Edits to a minibinder against dynein light chain

The target is dynein light chain from leotiomyceta.

Target sequence: MADKGSAEAPREAKLEAQIKSADMTDDMQQEVIEVAQEAMGRFTIEKDIAQQIKKTFDERKGPTWHCIVGRNFGSFVTHETKHFIYFYLGHCAILLFKTQ

Starting binder sequence: GRIWHLIIGPDLVVRILAERIPNGKLRAKLKVKRDGEPEPRDYELIVPLKNGKLDEDDLEQKTKDKVKKELQ

The predicted pose of the binder on its target:
Amino acid sequence: MADKGSAEAPREAKLEAQIKSADMTDDMQQEVIEVAQEAMGRFTIEKDIAQQIKKTFDERKGPTWHCIVGRNFGSFVTHETKHFIYFYLGHCAILLFKTQ
Amino acid sequence: GRIWHLIIGPDLVVRILAERIPNGKLRAKLKVKRDGEPEPRDYELIVPLKNGKLDEDDLEQKTKDKVKKELQ
């Protein structure tokens, strides 16, 4: 029976989130961080990580979300109020925002 | 008004709130967040509209110039 769980989640250290700028509720910020941590555990290519995060938020919060994942980038974007976050997980920079 | 975010680097981010004002201009209220500072700093600048429209390149450049000047 593969119900166990003997594969309990490892207690390895999670990547630490460092929020650089947010226009977003605290609850949604935490949700973004958790979704991003999961995506980074499943994918290694930055485009795939970004796509997973965007798709998750399109489904949960409605379109249209945009996500950029990279090590160091600049940006100039417009966004819907209360729907913007820019943060690091480890050395990975993540930008997520909604338009429309 | 419209909101932009300008990410200059991981330690310097600007939130821009722009609203129309008379005489074909926009007022841009800047909230500048810099690592190591407990509060964002607030600044303001005026950007002319071109043909009744925001020139986003001009807004970006003037914002960068303002931030550079104020942070020395």

Nothing here comes from an experiment: the structures and the effects on binding are all computed predictions.

1. The edit is Ile3 to Phe, in the binder's first strand. Ile3 lies against target His79 and Thr81, and its backbone hydrogen bonds to Thr78 and His79. Under this edit, predicted affinity goes down sharply. The variant cannot be placed reliably on the target, so its contacts are unknown. A rigid aromatic ring may be too bulky for this end of the strand. The starting design remains the baseline.

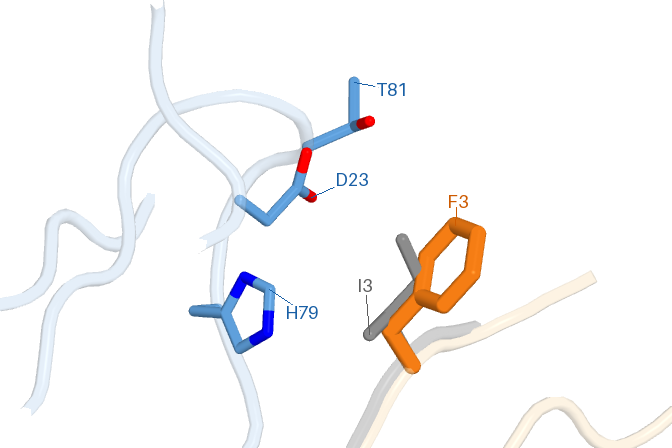
Ile3 to Phe, with the old side chain in gray, the new one in orange, and target Asp23, His79 and Thr81 in blue. Here and below, any dashes link polar atoms that lie close in one sampled model; the text counts only contacts that most of the models share.

2. Glu60 to Asn changes a residue of the binder's helix that rests on target Phe76. In this variant, the modelled interaction is weakened. Asn60 still touches Phe76, but binder His5 loses its hydrogen bond and packing with target His79, and binder Val13 leaves target Ser21. The shorter, neutral side chain may alter how the whole binder sits.

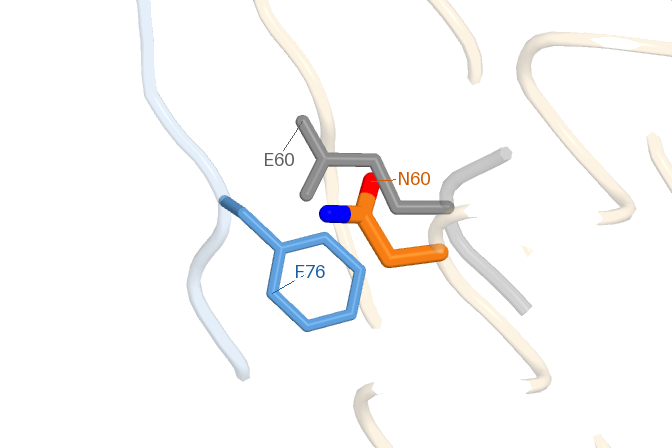
Glu60 to Asn, beside target Phe76.

3. Leu6 to His replaces a first-strand side chain that also leans on target Phe76. When this edit enters the baseline, predicted binding is greatly weakened. No dependable bound arrangement emerges. A likely reason is that the flat, polar imidazole matches the phenyl ring less well here than leucine's flexible hydrocarbon does.

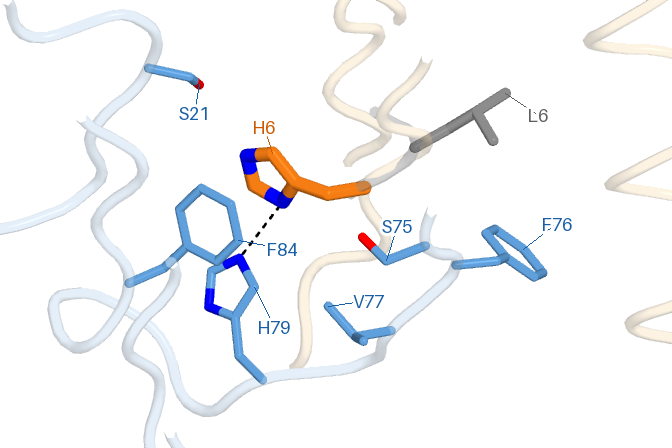
Leu6 to His, with target Ser21, Ser75, Phe76, Val77, His79 and Phe84.

4. Leu6 to Asp puts a short, acidic side chain at the same contact with target Phe76. The computed verdict is a severely impaired binder. Again the complex has no trustworthy geometry. Burying a carboxylate against a nonpolar surface probably costs it its water without supplying a polar partner.

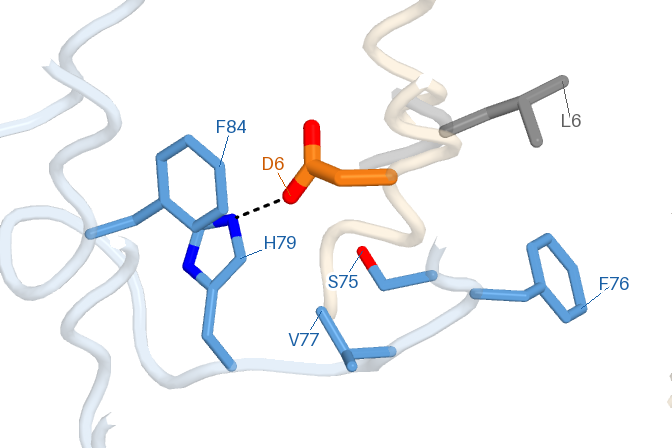
Leu6 to Asp, with target Ser75, Phe76, Val77, His79 and Phe84.

5. His5 to Val alters the middle of the binder's first strand. His5 hydrogen bonds to target Ser21 and His79, lies against His79 and Phe84, and pairs with Val77 through the backbone. With this edit, the binder is predicted to hold the target much more firmly. Val5 keeps the backbone pairing and the Phe84 contact, while binder Arg15 gains a hydrogen bond to target His79. Valine favors strands and plausibly fills this spot while leaving room for the arginine, outweighing the histidine's lost bonds. This variant becomes the baseline.

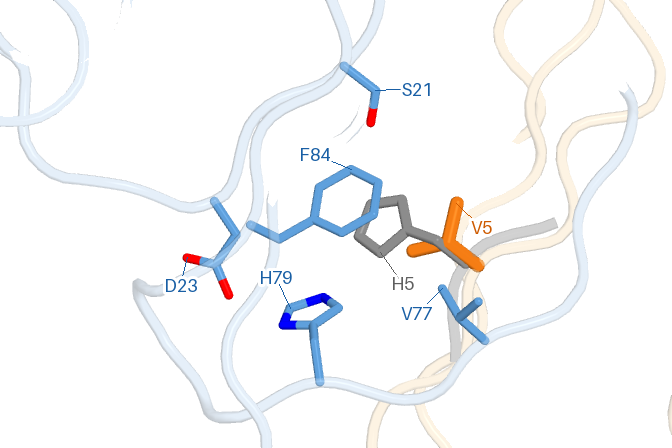
His5 to Val, with target Ser21, Asp23, Val77, His79 and Phe84.

6. Val13 to Ala trims a residue in the binder's second strand that contacts target Tyr86. Under this edit, expected affinity falls steeply. The variant finds no convincing position on the target. Valine's methyl groups may be needed to cover the tyrosine ring, to steady the binder's own sheet, or both.

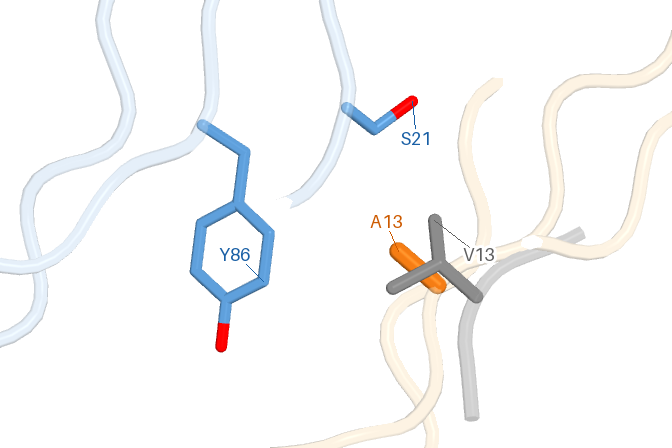
Val13 to Ala, with target Ser21 and Tyr86.

7. Val5 to Ala shortens the newly adopted residue, which touches target Phe84 and pairs with the backbone of Val77. In this variant, the predicted interaction is much weaker. Ala5 retains both contacts, but binder Arg15 gives up its hydrogen bond to target His79 and settles against Phe84. Alanine seems to underfill the site, letting the arginine drift toward the vacancy.

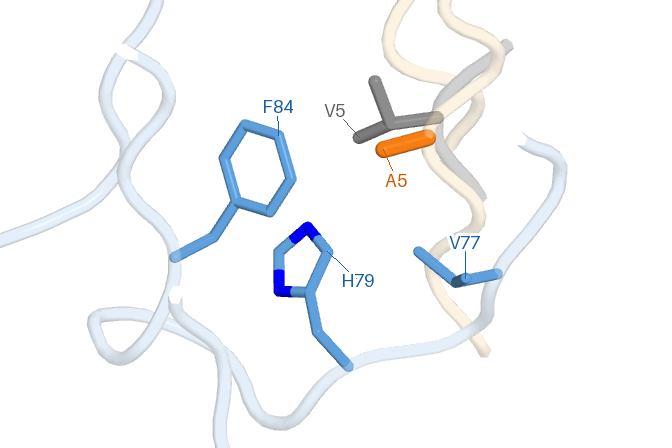
Val5 to Ala, with target Val77, His79 and Phe84.

8. Ile7 to Ala cuts back a first-strand residue that nestles against target Ser75, Tyr86 and Leu95 and shares a backbone hydrogen bond with Ser75. When it is introduced, modelled binding is greatly weakened. No reliable complex results. The loss of buried hydrocarbon is the likely cause, since a lone methyl group cannot span the same surface.

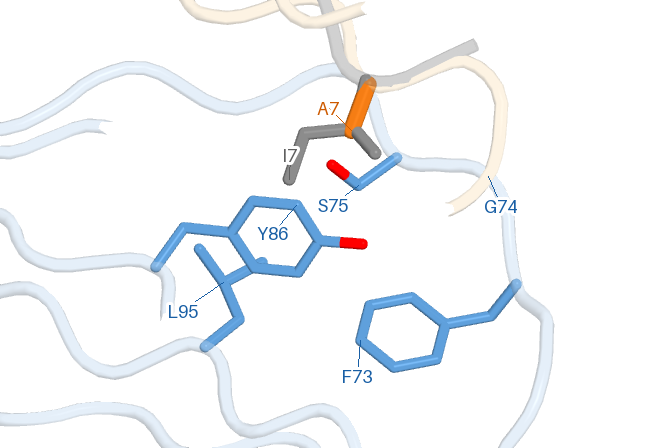
Ile7 to Ala, with target Phe73, Gly74, Ser75, Tyr86 and Leu95.

9. Pro10 to Asn changes a binder loop residue that sits against target Tyr88. The predicted verdict is a strongly impaired binder. Asn10 nevertheless touches target Asn72 and Tyr88, and hydrogen bonds to Tyr88 and the backbone of Arg71. Such bonds largely replace ones made to water, and may not repay the loss of proline's rigidity and nonpolar ring.

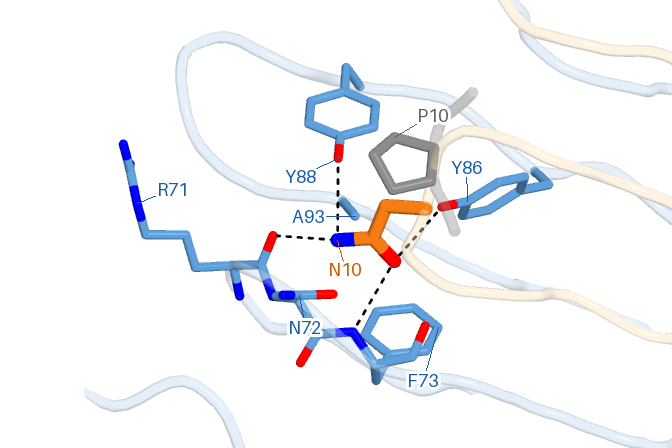
Pro10 to Asn, with target Arg71, Asn72, Phe73, Tyr86, Tyr88 and Ala93.

10. Ile7 to Tyr brings an aromatic ring to the place where isoleucine meets target Ser75, Tyr86 and Leu95. With this edit, the binder is expected to hold the target far less firmly. Its placement becomes uncertain, leaving no contacts to read. The long, flat phenol probably does not fit a space that suits a compact, branched side chain.

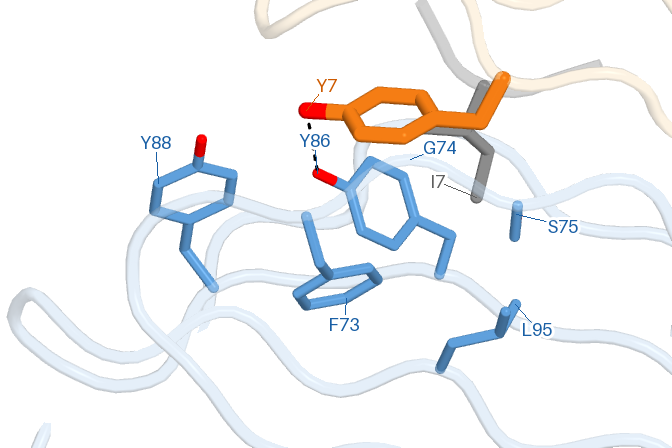
Ile7 to Tyr, with target Phe73, Gly74, Ser75, Tyr86, Tyr88 and Leu95.

11. Ile16 to Val removes a methyl group from a second-strand residue that only grazes target Phe76. Under this edit, predicted affinity goes down. Val16 makes no persistent contact with the target. So marginal a contact explains little, and looser packing within the binder may contribute.

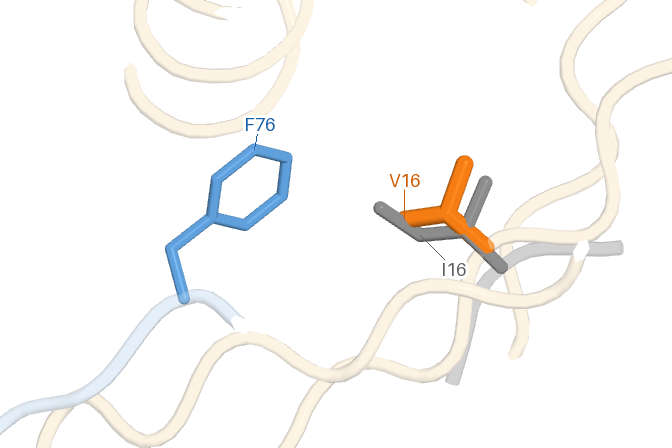
Ile16 to Val, with target Phe76.

12. Ile7 to Leu moves the branch point of the side chain lying against target Ser75, Tyr86 and Leu95. In this variant, the computed interaction is greatly weakened. Leu7 keeps the backbone bond and the contacts with Ser75 and Tyr86, but touches target Phe73 and Gly74 in place of Leu95. Because the side chains are isomers, the result points to shape, and perhaps to isoleucine's stronger preference for strands.

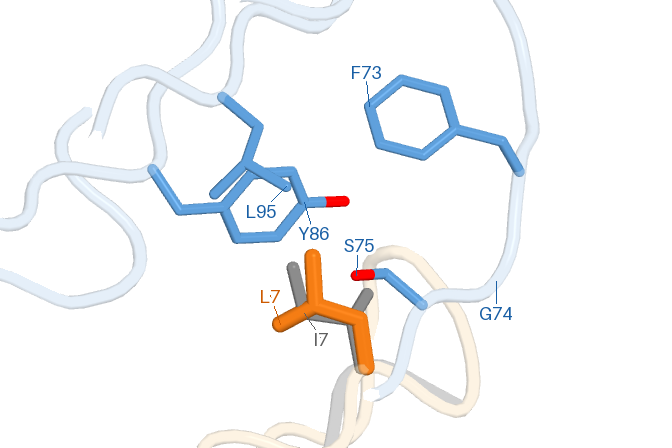
Ile7 to Leu, with target Phe73, Gly74, Ser75, Tyr86 and Leu95.

13. Trp4 to Phe reduces the size of a first-strand aromatic residue that covers target Phe76 and Thr78. When this edit is made in the baseline, predicted binding is improved. Phe4 touches the same residues, so the contacts alone do not explain the gain. The smaller ring may settle more easily while preserving aromatic packing. This variant, carrying Phe4 and Val5, becomes the baseline.

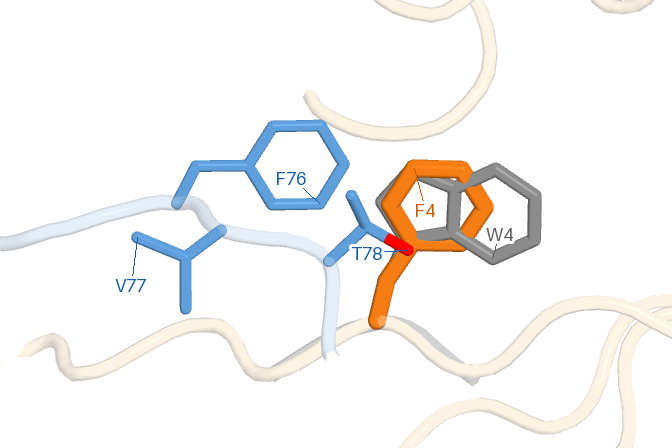
Trp4 to Phe, with target Phe76, Val77 and Thr78.

14. Leu6 to Phe offers an aromatic ring where leucine meets target Phe76. The modelled verdict is a badly impaired binder, with no well-defined position on the target. Taken with histidine and aspartate, this suggests that the site needs leucine's size and shape as well as its nonpolar character.

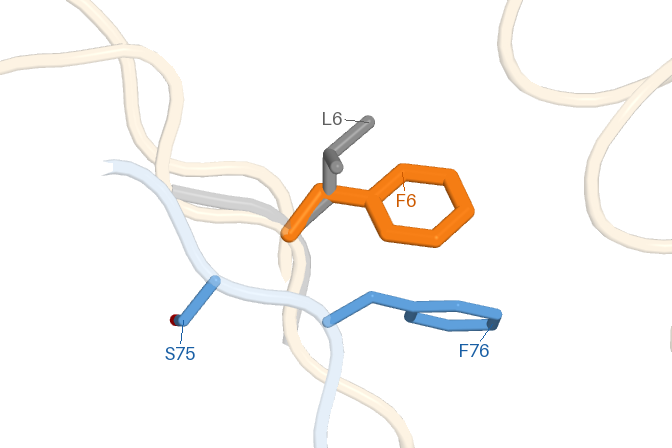
Leu6 to Phe, with target Ser75 and Phe76.

15. Arg15 to Tyr replaces a second-strand residue that forms a salt bridge with target Asp23 and a hydrogen bond with His79. With this edit, the binder is predicted to grip the target much less firmly. Tyr15 hydrogen bonds to Asp23 and rests against His79. The partners are unchanged, but a neutral hydroxyl is probably a poor substitute for a positive charge beside the carboxylate.

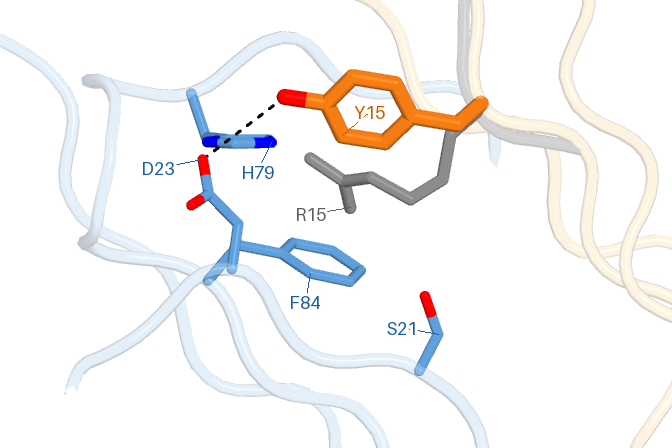
Arg15 to Tyr, with target Ser21, Asp23, His79 and Phe84.

16. Ile7 to Val shortens a side chain that, in the present baseline, contacts target Tyr86 and Leu95. Under this edit, computed affinity drops sharply. Val7 keeps the backbone bond to target Ser75 and the Tyr86 contact, but no longer reaches Leu95. Valine shares isoleucine's branching, so length appears to matter too; the leucine variant also lost Leu95.

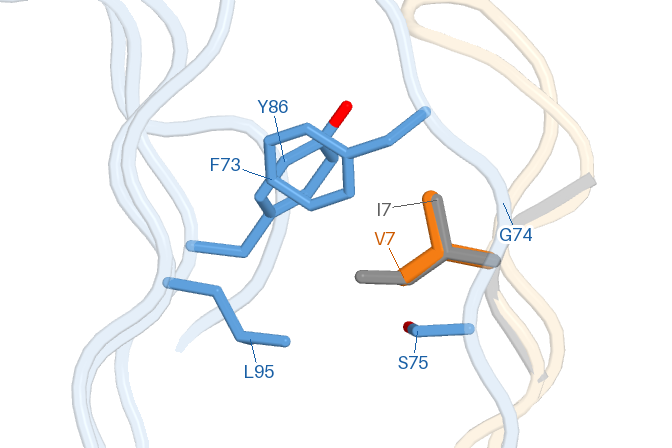
Ile7 to Val, with target Phe73, Gly74, Ser75, Tyr86 and Leu95.

17. Pro10 to Asn is now made in the baseline carrying Phe4, where the proline still lies on target Tyr88. In this variant, the predicted interaction is again much weaker. Asn10 touches target Asn72 and Tyr88 and hydrogen bonds to Tyr88, this time without the bond to Arg71. The repeated loss supports the inference that proline's stiff ring serves this loop better than added polar contacts.

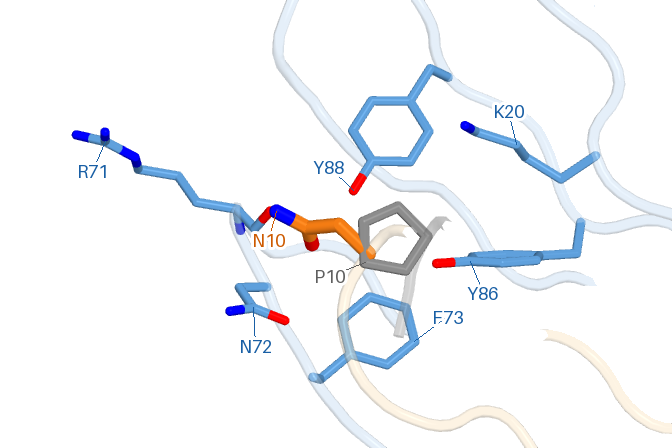
Pro10 to Asn, with target Lys20, Arg71, Asn72, Phe73, Tyr86 and Tyr88.

The best design is variant 13, which combines His5 to Val with Trp4 to Phe. It is predicted to bind far better than the starting design, and its interface is modelled with confidence.

Final binder sequence: GRIFVLIIGPDLVVRILAERIPNGKLRAKLKVKRDGEPEPRDYELIVPLKNGKLDEDDLEQKTKDKVKKELQ

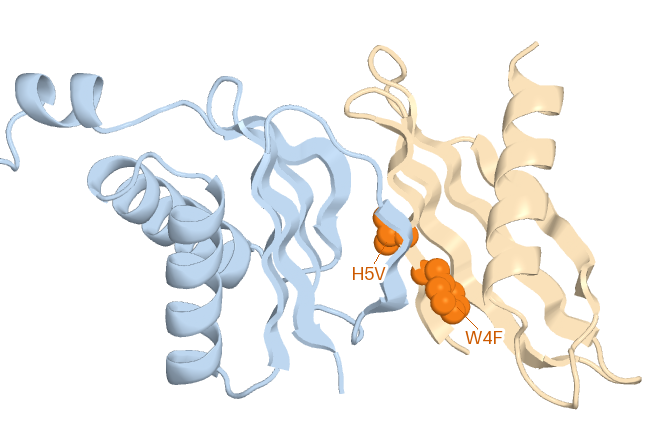
The final complex, with the target in pale blue, the binder in pale orange, and the edited side chains Phe4 and Val5 as orange spheres.

The predictions favor a binder that lays a strand alongside the target's own, with binder positions 3, 5 and 7 pairing through the backbone with target His79, Val77 and Ser75. Each prefers a branched, nonpolar side chain of a particular size: isoleucine at 3 against target His79 and Thr81, valine at 5 against Phe84, and isoleucine at 7 reaching both Tyr86 and Leu95. On the strand's other face, binder Phe4 and Leu6 cover target Phe76, joined by Leu59 and Glu60 of the binder's helix.

Around this core, the predictions favor binder Pro10 on target Tyr88, binder Val13 on target Tyr86, and a positively charged binder Arg15 linking target Asp23 and His79. Binder Asp35 also forms a salt bridge with target Lys20, though no edit tests its worth.

The changes to avoid, by these predictions, are aromatic rings at binder positions 3, 6 and 7, polar side chains at 5, 6 and 10, smaller ones at 5, 7, 13 and 16, tyrosine at 15 and asparagine at 60. Even leucine is a poor stand-in for isoleucine at 7. Along the paired strand, the modelled target rewards a close nonpolar fit more than added bulk or side-chain hydrogen bonds.